The target was acylphosphatase-1-like isoform X1 from Polyphaga, possibly a single domain of it.

Target sequence: MVNSKFCLLFVFLGLKLSENEKVSDMNSDDKLFSVKFEIYGRVQGVFFRKYTQSEATKLGVKGWCRNTDRDTVEGTLEGSKKRLNAMKHWLQTKGSPKSRIDRAVFQDEHEIEGFTFDGFTSRSTVLVSEFHRTNQLSHIFG

Starting nanobody, numbered sequentially along the chain: QVQLVESGGGLVQAGGSLRLSCAASGSIFIGNAMGWYRQAPGKQRELVAAITYSGRPYYADSVKGRFTLSRDNAKNTVYLQMNSLKPEDTAVYYCNVEGGDDYWGQGTQVTVSS

Co-folded model of the target and the binder:
Amino acid sequence: MVNSKFCLLFVFLGLKLSENEKVSDMNSDDKLFSVKFEIYGRVQGVFFRKYTQSEATKLGVKGWCRNTDRDTVEGTLEGSKKRLNAMKHWLQTKGSPKSRIDRAVFQDEHEIEGFTFDGFTSRSTVLVSEFHRTNQLSHIFG
Amino acid sequence: QVQLVESGGGLVQAGGSLRLSCAASGSIFIGNAMGWYRQAPGKQRELVAAITYSGRPYYADSVKGRFTLSRDNAKNTVYLQMNSLKPEDTAVYYCNVEGGDDYWGQGTQVTVSS
Repeated sequence: MVNSKFCLLFVFLGLKLSENEKVSDMNSDDKLFSVKFEIYGRVQGVFFRKYTQSEATKLGVKGWCRNTDRDTVEGTLEGSKKRLNAMKHWLQTKGSPKSRIDRAVFQDEHEIEGFTFDGFTSRSTVLVSEFHRTNQLSHIFG
Repeated sequence: QVQLVESGGGLVQAGGSLRLSCAASGSIFIGNAMGWYRQAPGKQRELVAAITYSGRPYYADSVKGRFTLSRDNAKNTVYLQMNSLKPEDTAVYYCNVEGGDDYWGQGTQVTVSS
């Protein structure tokens, strides 16, 4: 089922908050935002989540991503507006080397008081086994 | 804890067939994309085929039409049916879960003689 409204939505959900250089907020403090995303295309089985985690970490964007039973990748991004815009651009245009991005949807962007995630996690059932396999007393986040 | 066991490799003449299996421990693999990769001596490991969460397969161009990837979620197993094998398909074949780069199994050797 194809709906032209879906196409229009994904462009505007994550966009156009180009605040005029934040003249009113201008100092070193960046407001933080949260946005949900879902990426359509050849995005499963091509290490898309791993590259998403790597890029998010590089940009200082926190959150998570996972594969869905719709054959998409979905997740949440947290960060300053500038960092989120960079991350959205990457999700829309680049992805992992073997991926093909057909459509990116961003929804529910809103200001948050602080980060709710500790870094960026690629969620899968393998994460539990990685923690177990290391057998470390220190948590992998330490 | 999570283990990936590849099997089904062997020596086969060109034009022949083999069926590779990858059995994963635990139910944590059922909800993930799974892939088959191969590495010939002196070459980088390359994606051969992947199958999505919902069971939709993708193939490298070099194997399209010859290989078929399927999954059996009840058995935590993926299968790679390899037909019309060519000497260029000679490699160690590895199974892995997407995003689990640290969980490579031993692999299974496939050797295709001319």

All structures and binding outcomes here were predicted by computation, and none was measured in an assay.

Round 1 changed the binder's threonine 52 to isoleucine and aspartate 101 to asparagine. The pair was flagged as probably binding more loosely than the starting design. Thr52, in CDR2, had rested against the target's Gln44 and Asp71 and hydrogen-bonded to Asp71, while Asp101 in CDR3 had no lasting contact. The variant could not be placed reliably. Losing the threonine hydroxyl was a plausible cause, though neither replacement was tried alone.

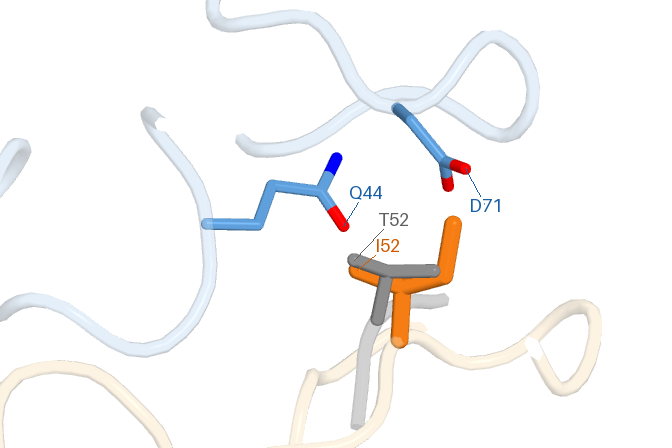
Threonine 52 to isoleucine near the target's Gln44 and Asp71, with the old side chain gray, the new one orange and target residues blue. In every panel, a dashed line is a polar contact in that particular model; the text follows the consensus of the predictions, so the two can differ.

Round 2 took phenylalanine 29 to isoleucine and arginine 56 to proline. The call was that predicted binding went down. Phe29 in CDR1 had no steady partner, but Arg56 in CDR2 had formed a salt bridge with the target's Asp71. Proline offers no charge and constrains the backbone, either of which may explain why no dependable pose emerged.

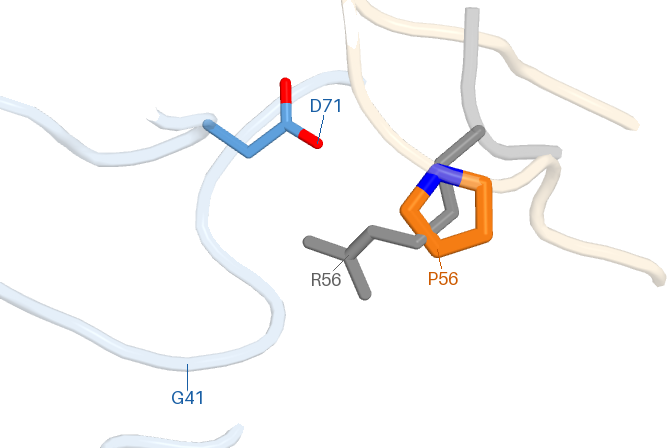
Arginine 56 to proline, with the target's Gly41 and Asp71.

Round 3 replaced glutamate 98 with glutamine and aspartate 101 with glycine. Relative to the working design, still the starting sequence, this made a poorer predicted binder. Glu98 in CDR3 had hydrogen-bonded to the target's backbone at Gly45, Phe47 and Phe48, and to Asn67, and had formed a salt bridge with Arg49. A loop presenting backbone NH groups can cradle a carboxylate, and neutral glutamine probably suited it less well. The variant's position was uncertain.

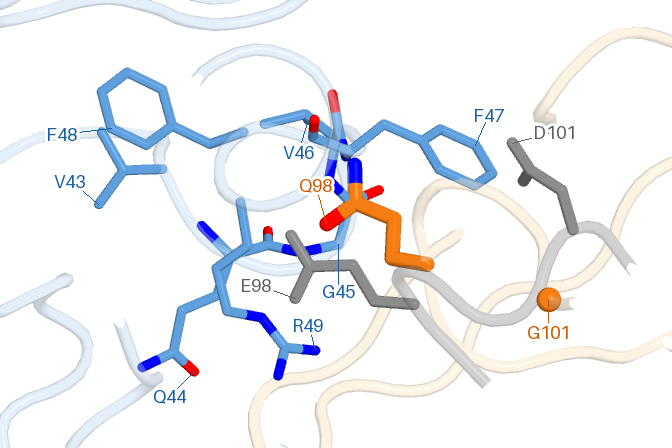
Glutamate 98 to glutamine and aspartate 101 to glycine, with the target's Val43 through Arg49.

Round 4 tried glutamate 98 to leucine alone, and it was flagged as a probable loosening of binding. Leucine could supply neither the side-chain hydrogen bonds to the target's loop nor the charge facing its Arg49, and the model found no convincing pose. This isolated replacement suggested that hydrophobic packing could not stand in for the carboxylate.

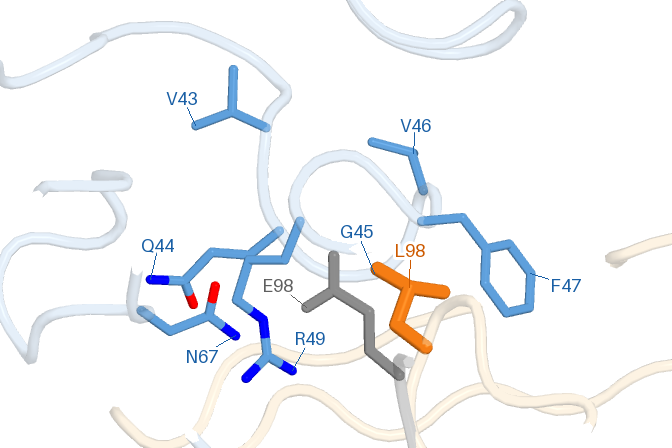
Glutamate 98 to leucine, with the target's Val43 through Phe47, Arg49 and Asn67.

In round 5, tyrosine 53 went to threonine, and the computed call was that binding rose. The CDR2 tyrosine had lain against the target's Asn67, Thr68 and Asp69. Threonine kept the backbone hydrogen bond to Gln44 and added side-chain bonds to Gln44 and the Thr68 backbone. The binder shifted, and its Gly31 backbone gained a hydrogen bond to the target's Thr125. A short polar side chain apparently fitted better than a ring, and this became the working design.

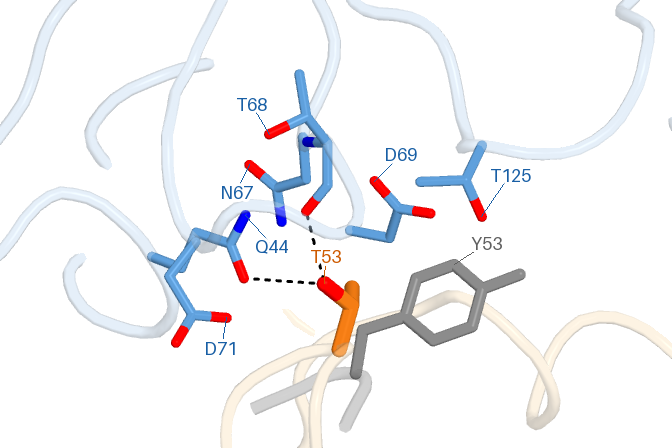
Tyrosine 53 to threonine, with the target's Gln44, Asn67, Thr68, Asp69, Asp71 and Thr125.

Round 6 changed asparagine 96 to isoleucine and glycine 100 to glutamine. Against the working design, the result was a better predicted binder. Neither CDR3 position had made steady contact before. Ile96 now packed against the target's Phe47, a natural partner for a hydrophobic side chain, while Gln100 only grazed Arg49, Ser122 and Ser124. As the pose shifted, the binder's Asp102 reached Phe47 and its Gly99 backbone bonded to Arg49, although Glu98 lost its salt bridge. Both replacements were kept, their separate contributions unknown.

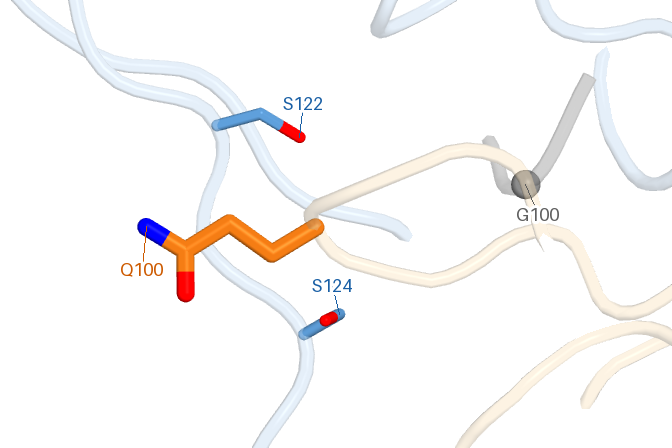
Glycine 100 to glutamine, with the target's Ser122 and Ser124.

Round 7 combined isoleucine 30 to serine with glutamate 98 to leucine, and was flagged as probably far looser than the working design. Ile30 in CDR1 had merely brushed the target's Leu127, whereas Glu98 still held the backbone of the Gly45 loop. No reliable pose was found, consistent with leucine's earlier result at 98.

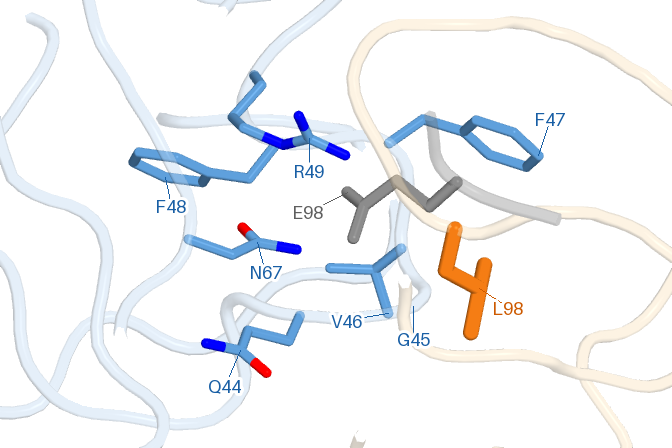
Glutamate 98 to leucine, with the target's Gln44 through Arg49 and Asn67.

Round 8 brought alanine 33 to asparagine, tyrosine 58 to arginine and glutamate 98 to aspartate. The call was a steep fall in predicted binding, with no trustworthy pose. Ala33 in CDR1 had sat against the target's Gln44, and Tyr58 in CDR2 had leaned on Arg42 and bonded to the Gln44 backbone. Asparagine may have crowded the first site, and arginine may have been repelled by Arg42. Aspartate kept the charge at 98 with a shorter reach, and its effect could not be separated.

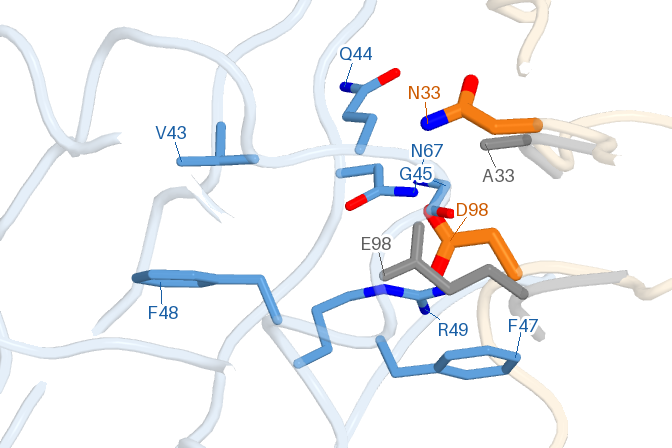
Glutamate 98 to aspartate and alanine 33 to asparagine, with the target's Val43 through Gly45, Phe47 through Arg49 and Asn67.

Round 9 changed alanine 33 to glutamate and aspartate 102 to proline. Compared with the working design, the variant was expected to be a much poorer binder. Glutamate added bulk and charge where alanine had met the target's Gln44. Proline removed an acid that had rested against the target's Phe47 and formed a salt bridge with Lys50. Either might account for the unresolved pose.

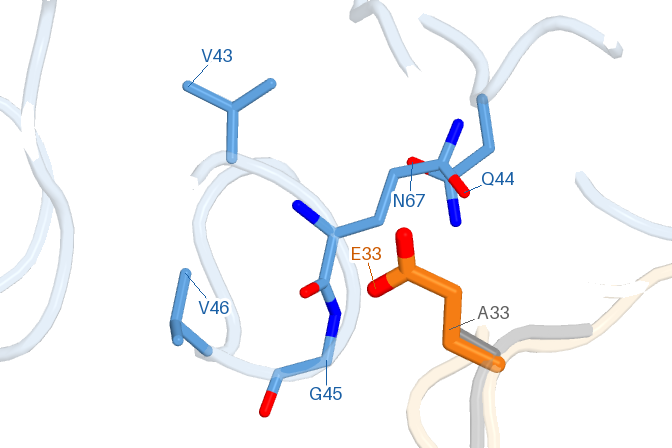
Alanine 33 to glutamate, with the target's Val43 through Val46 and Asn67.

Round 10 took threonine 53 to tyrosine, glutamate 98 to leucine and glutamine 100 to phenylalanine. The set was flagged as likely to bind far more weakly. It gave up Thr53's side-chain bond to the target's Gln44 and Glu98's hold on the loop backbone, both changes that earlier comparisons had disfavored. Gln100 had made only light contact, and without a credible pose little could be learned about phenylalanine there.

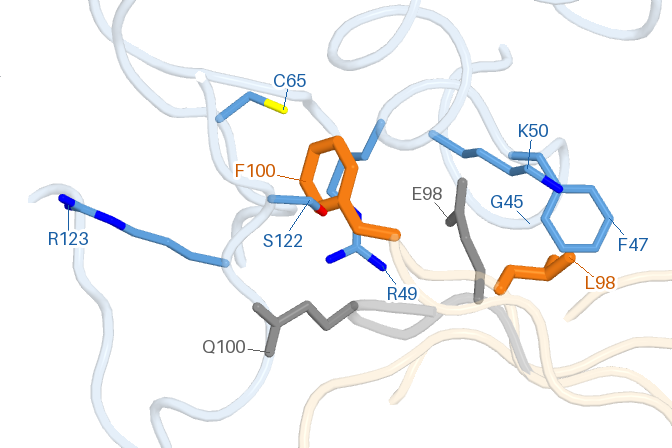
Glutamate 98 to leucine and glutamine 100 to phenylalanine, with target residues including Gly45, Phe47, Arg49, Lys50 and Ser122.

In round 11, serine 54 became threonine and aspartate 102 became alanine. Modelled binding was called sharply down, and the binder's placement was uncertain. Ser54 in CDR2 had hydrogen-bonded to the target's Asp71 through both backbone and side chain. Threonine retained a hydroxyl, though its branching might have disturbed that geometry. Alanine could not pair with the target's Lys50, the simpler explanation, but not one tested separately.

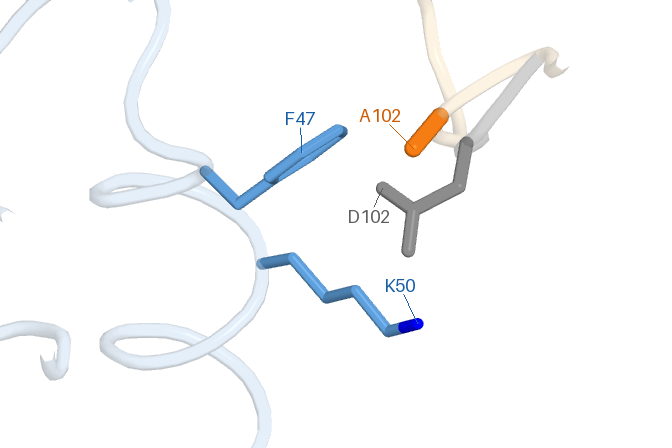
Aspartate 102 to alanine, with the target's Phe47 and Lys50.

Round 12 paired asparagine 32 to arginine with glutamate 98 to aspartate. Relative to the working design, this gave a much weaker predicted binder that could not be positioned with confidence. Asn32 in CDR1 had lightly touched the target's Arg49, so arginine may have set like charges together. The shortened acid at 98, facing the target's loop backbone, was again confounded with another change.

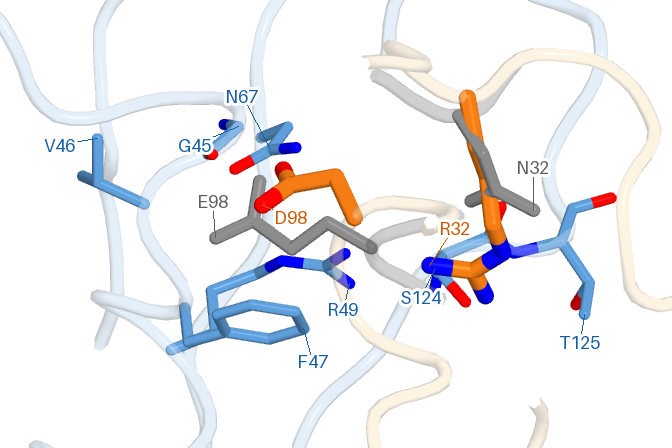
Glutamate 98 to aspartate and asparagine 32 to arginine, with target residues including Gly45, Phe47, Arg49, Asn67 and Thr125.

Round 13 changed glutamate 98 to aspartate and aspartate 102 to glutamate, and was flagged as probably tighter than the working design. Asp98 bonded to the target's backbone at Gly45, Val46 and Phe47, giving up Phe48 and Asn67. Glu102 preserved the Phe47 contact and Lys50 salt bridge. The binder's Asn32 gained a hydrogen bond to the target's Arg49, Gln100 bonded to the Ser122 backbone, and framework Leu47 met Arg42, while Ala50 left Gly45. Both replacements were carried forward. Aspartate's companions now looked the likelier problem in rounds 8 and 12, unless it depended on Glu102.

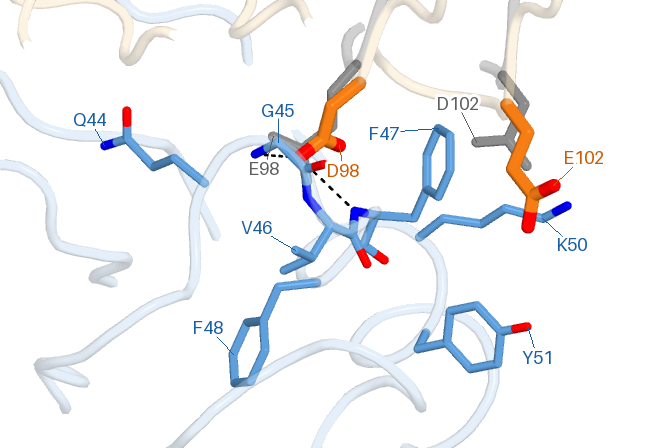
Glutamate 98 to aspartate and aspartate 102 to glutamate, with the target's Gln44 through Phe48, Lys50 and Tyr51.

Round 14 made tyrosine 58 to aspartate, valine 97 to isoleucine and glutamine 100 to glycine. The call was a large rise in predicted binding. Asp58 traded tyrosine's packing and its bond to the target's Gln44 backbone for a salt bridge with Arg42. Ile97, like valine, only skimmed the target's Phe47, and Gly100 dropped the bond to Ser122. The binder's Asp98 gained a salt bridge with Arg49 and Ala50 returned to Gly45, while Asp101 lost one with Lys50. Better charge pairing plausibly helped, though no replacement was isolated. All three entered the working design.

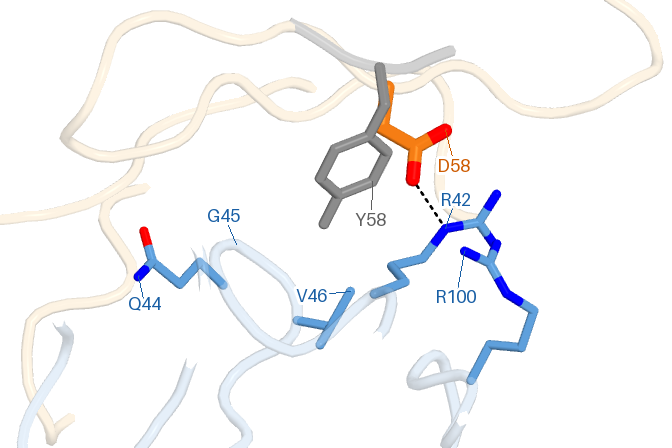
Tyrosine 58 to aspartate, with the target's Arg42, Gln44, Gly45, Val46 and Arg100.

Round 15 changed serine 54 to valine, aspartate 98 to valine and glutamate 102 to tryptophan. Beside the working design, this was predicted to be a far poorer binder. The hydrophobic side chains removed the hydroxyl facing the target's Asp71, the carboxylate serving its loop backbone and Arg49, and the charge opposite Lys50. Those losses together probably explained the lack of a settled pose.

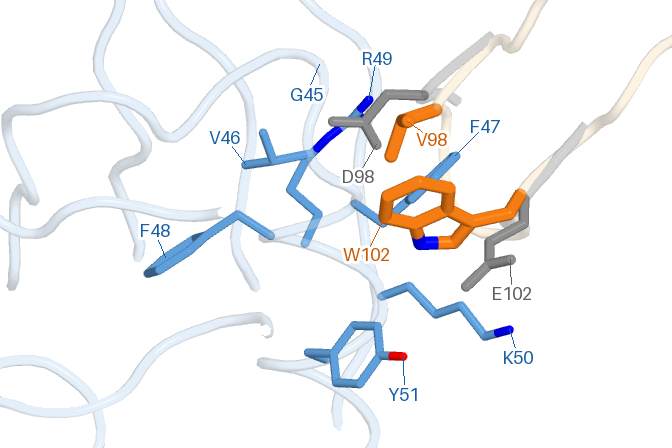
Aspartate 98 to valine and glutamate 102 to tryptophan, with the target's Gly45 through Tyr51.

Round 16 took glycine 31 to isoleucine, serine 54 to phenylalanine and aspartate 58 to tyrosine. It was flagged as probably much looser, with no dependable pose. Gly31 in CDR1 had lain just within reach of the target's Asn67, Thr125 and Val126, where isoleucine may have been too bulky. The other replacements forfeited the hydrogen bond to the target's Asp71 and the salt bridge with Arg42. Tyr58 had been tolerated earlier, so it was unlikely to be the whole explanation.

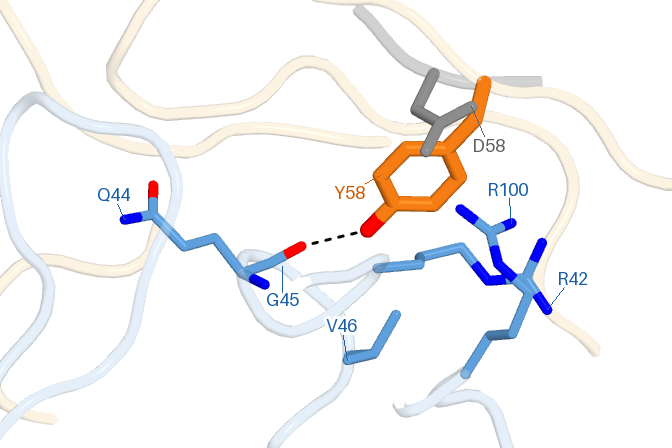
Aspartate 58 to tyrosine, with the target's Arg42, Gln44, Gly45, Val46 and Arg100.

The best design overall came from round 14. It had a confidently modelled interface and was predicted to bind far better than the start, from which it differed by Thr53, Asp58, Ile96, Ile97, Asp98 and Glu102.

Final sequence: QVQLVESGGGLVQAGGSLRLSCAASGSIFIGNAMGWYRQAPGKQRELVAAITTSGRPDYADSVKGRFTLSRDNAKNTVYLQMNSLKPEDTAVYYCIIDGGDEYWGQGTQVTVSS

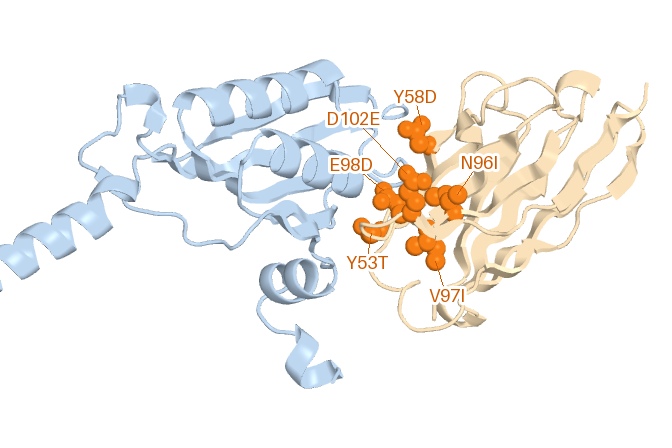
The whole final complex, with the target pale blue, the binder pale orange and side chains that differ from the start as orange spheres.

The predictions favored, most consistently, an acid at binder position 98, set against the backbone of the target's Gly45 to Phe47 and near Arg49. They also favored acids at 58 and 102, facing the target's Arg42 and Lys50, although that evidence came from combined replacements. The target's Phe47 was covered by the binder's Ile96 and framework Tyr37 and Trp104. Around the target's Gln44 and Asp71, the preferred binder kept a small Ala33, short hydroxyl-bearing side chains at 52, 53 and 54, and a positive Arg56.

The predictions disfavored a neutral side chain at 98 and tyrosine in place of threonine at 53. Less certainly, they argued against arginine at 32 or 58 near the target's own arginines, extra bulk at 31, 33 or 54, and removing the partners of the target's Asp71 or Lys50.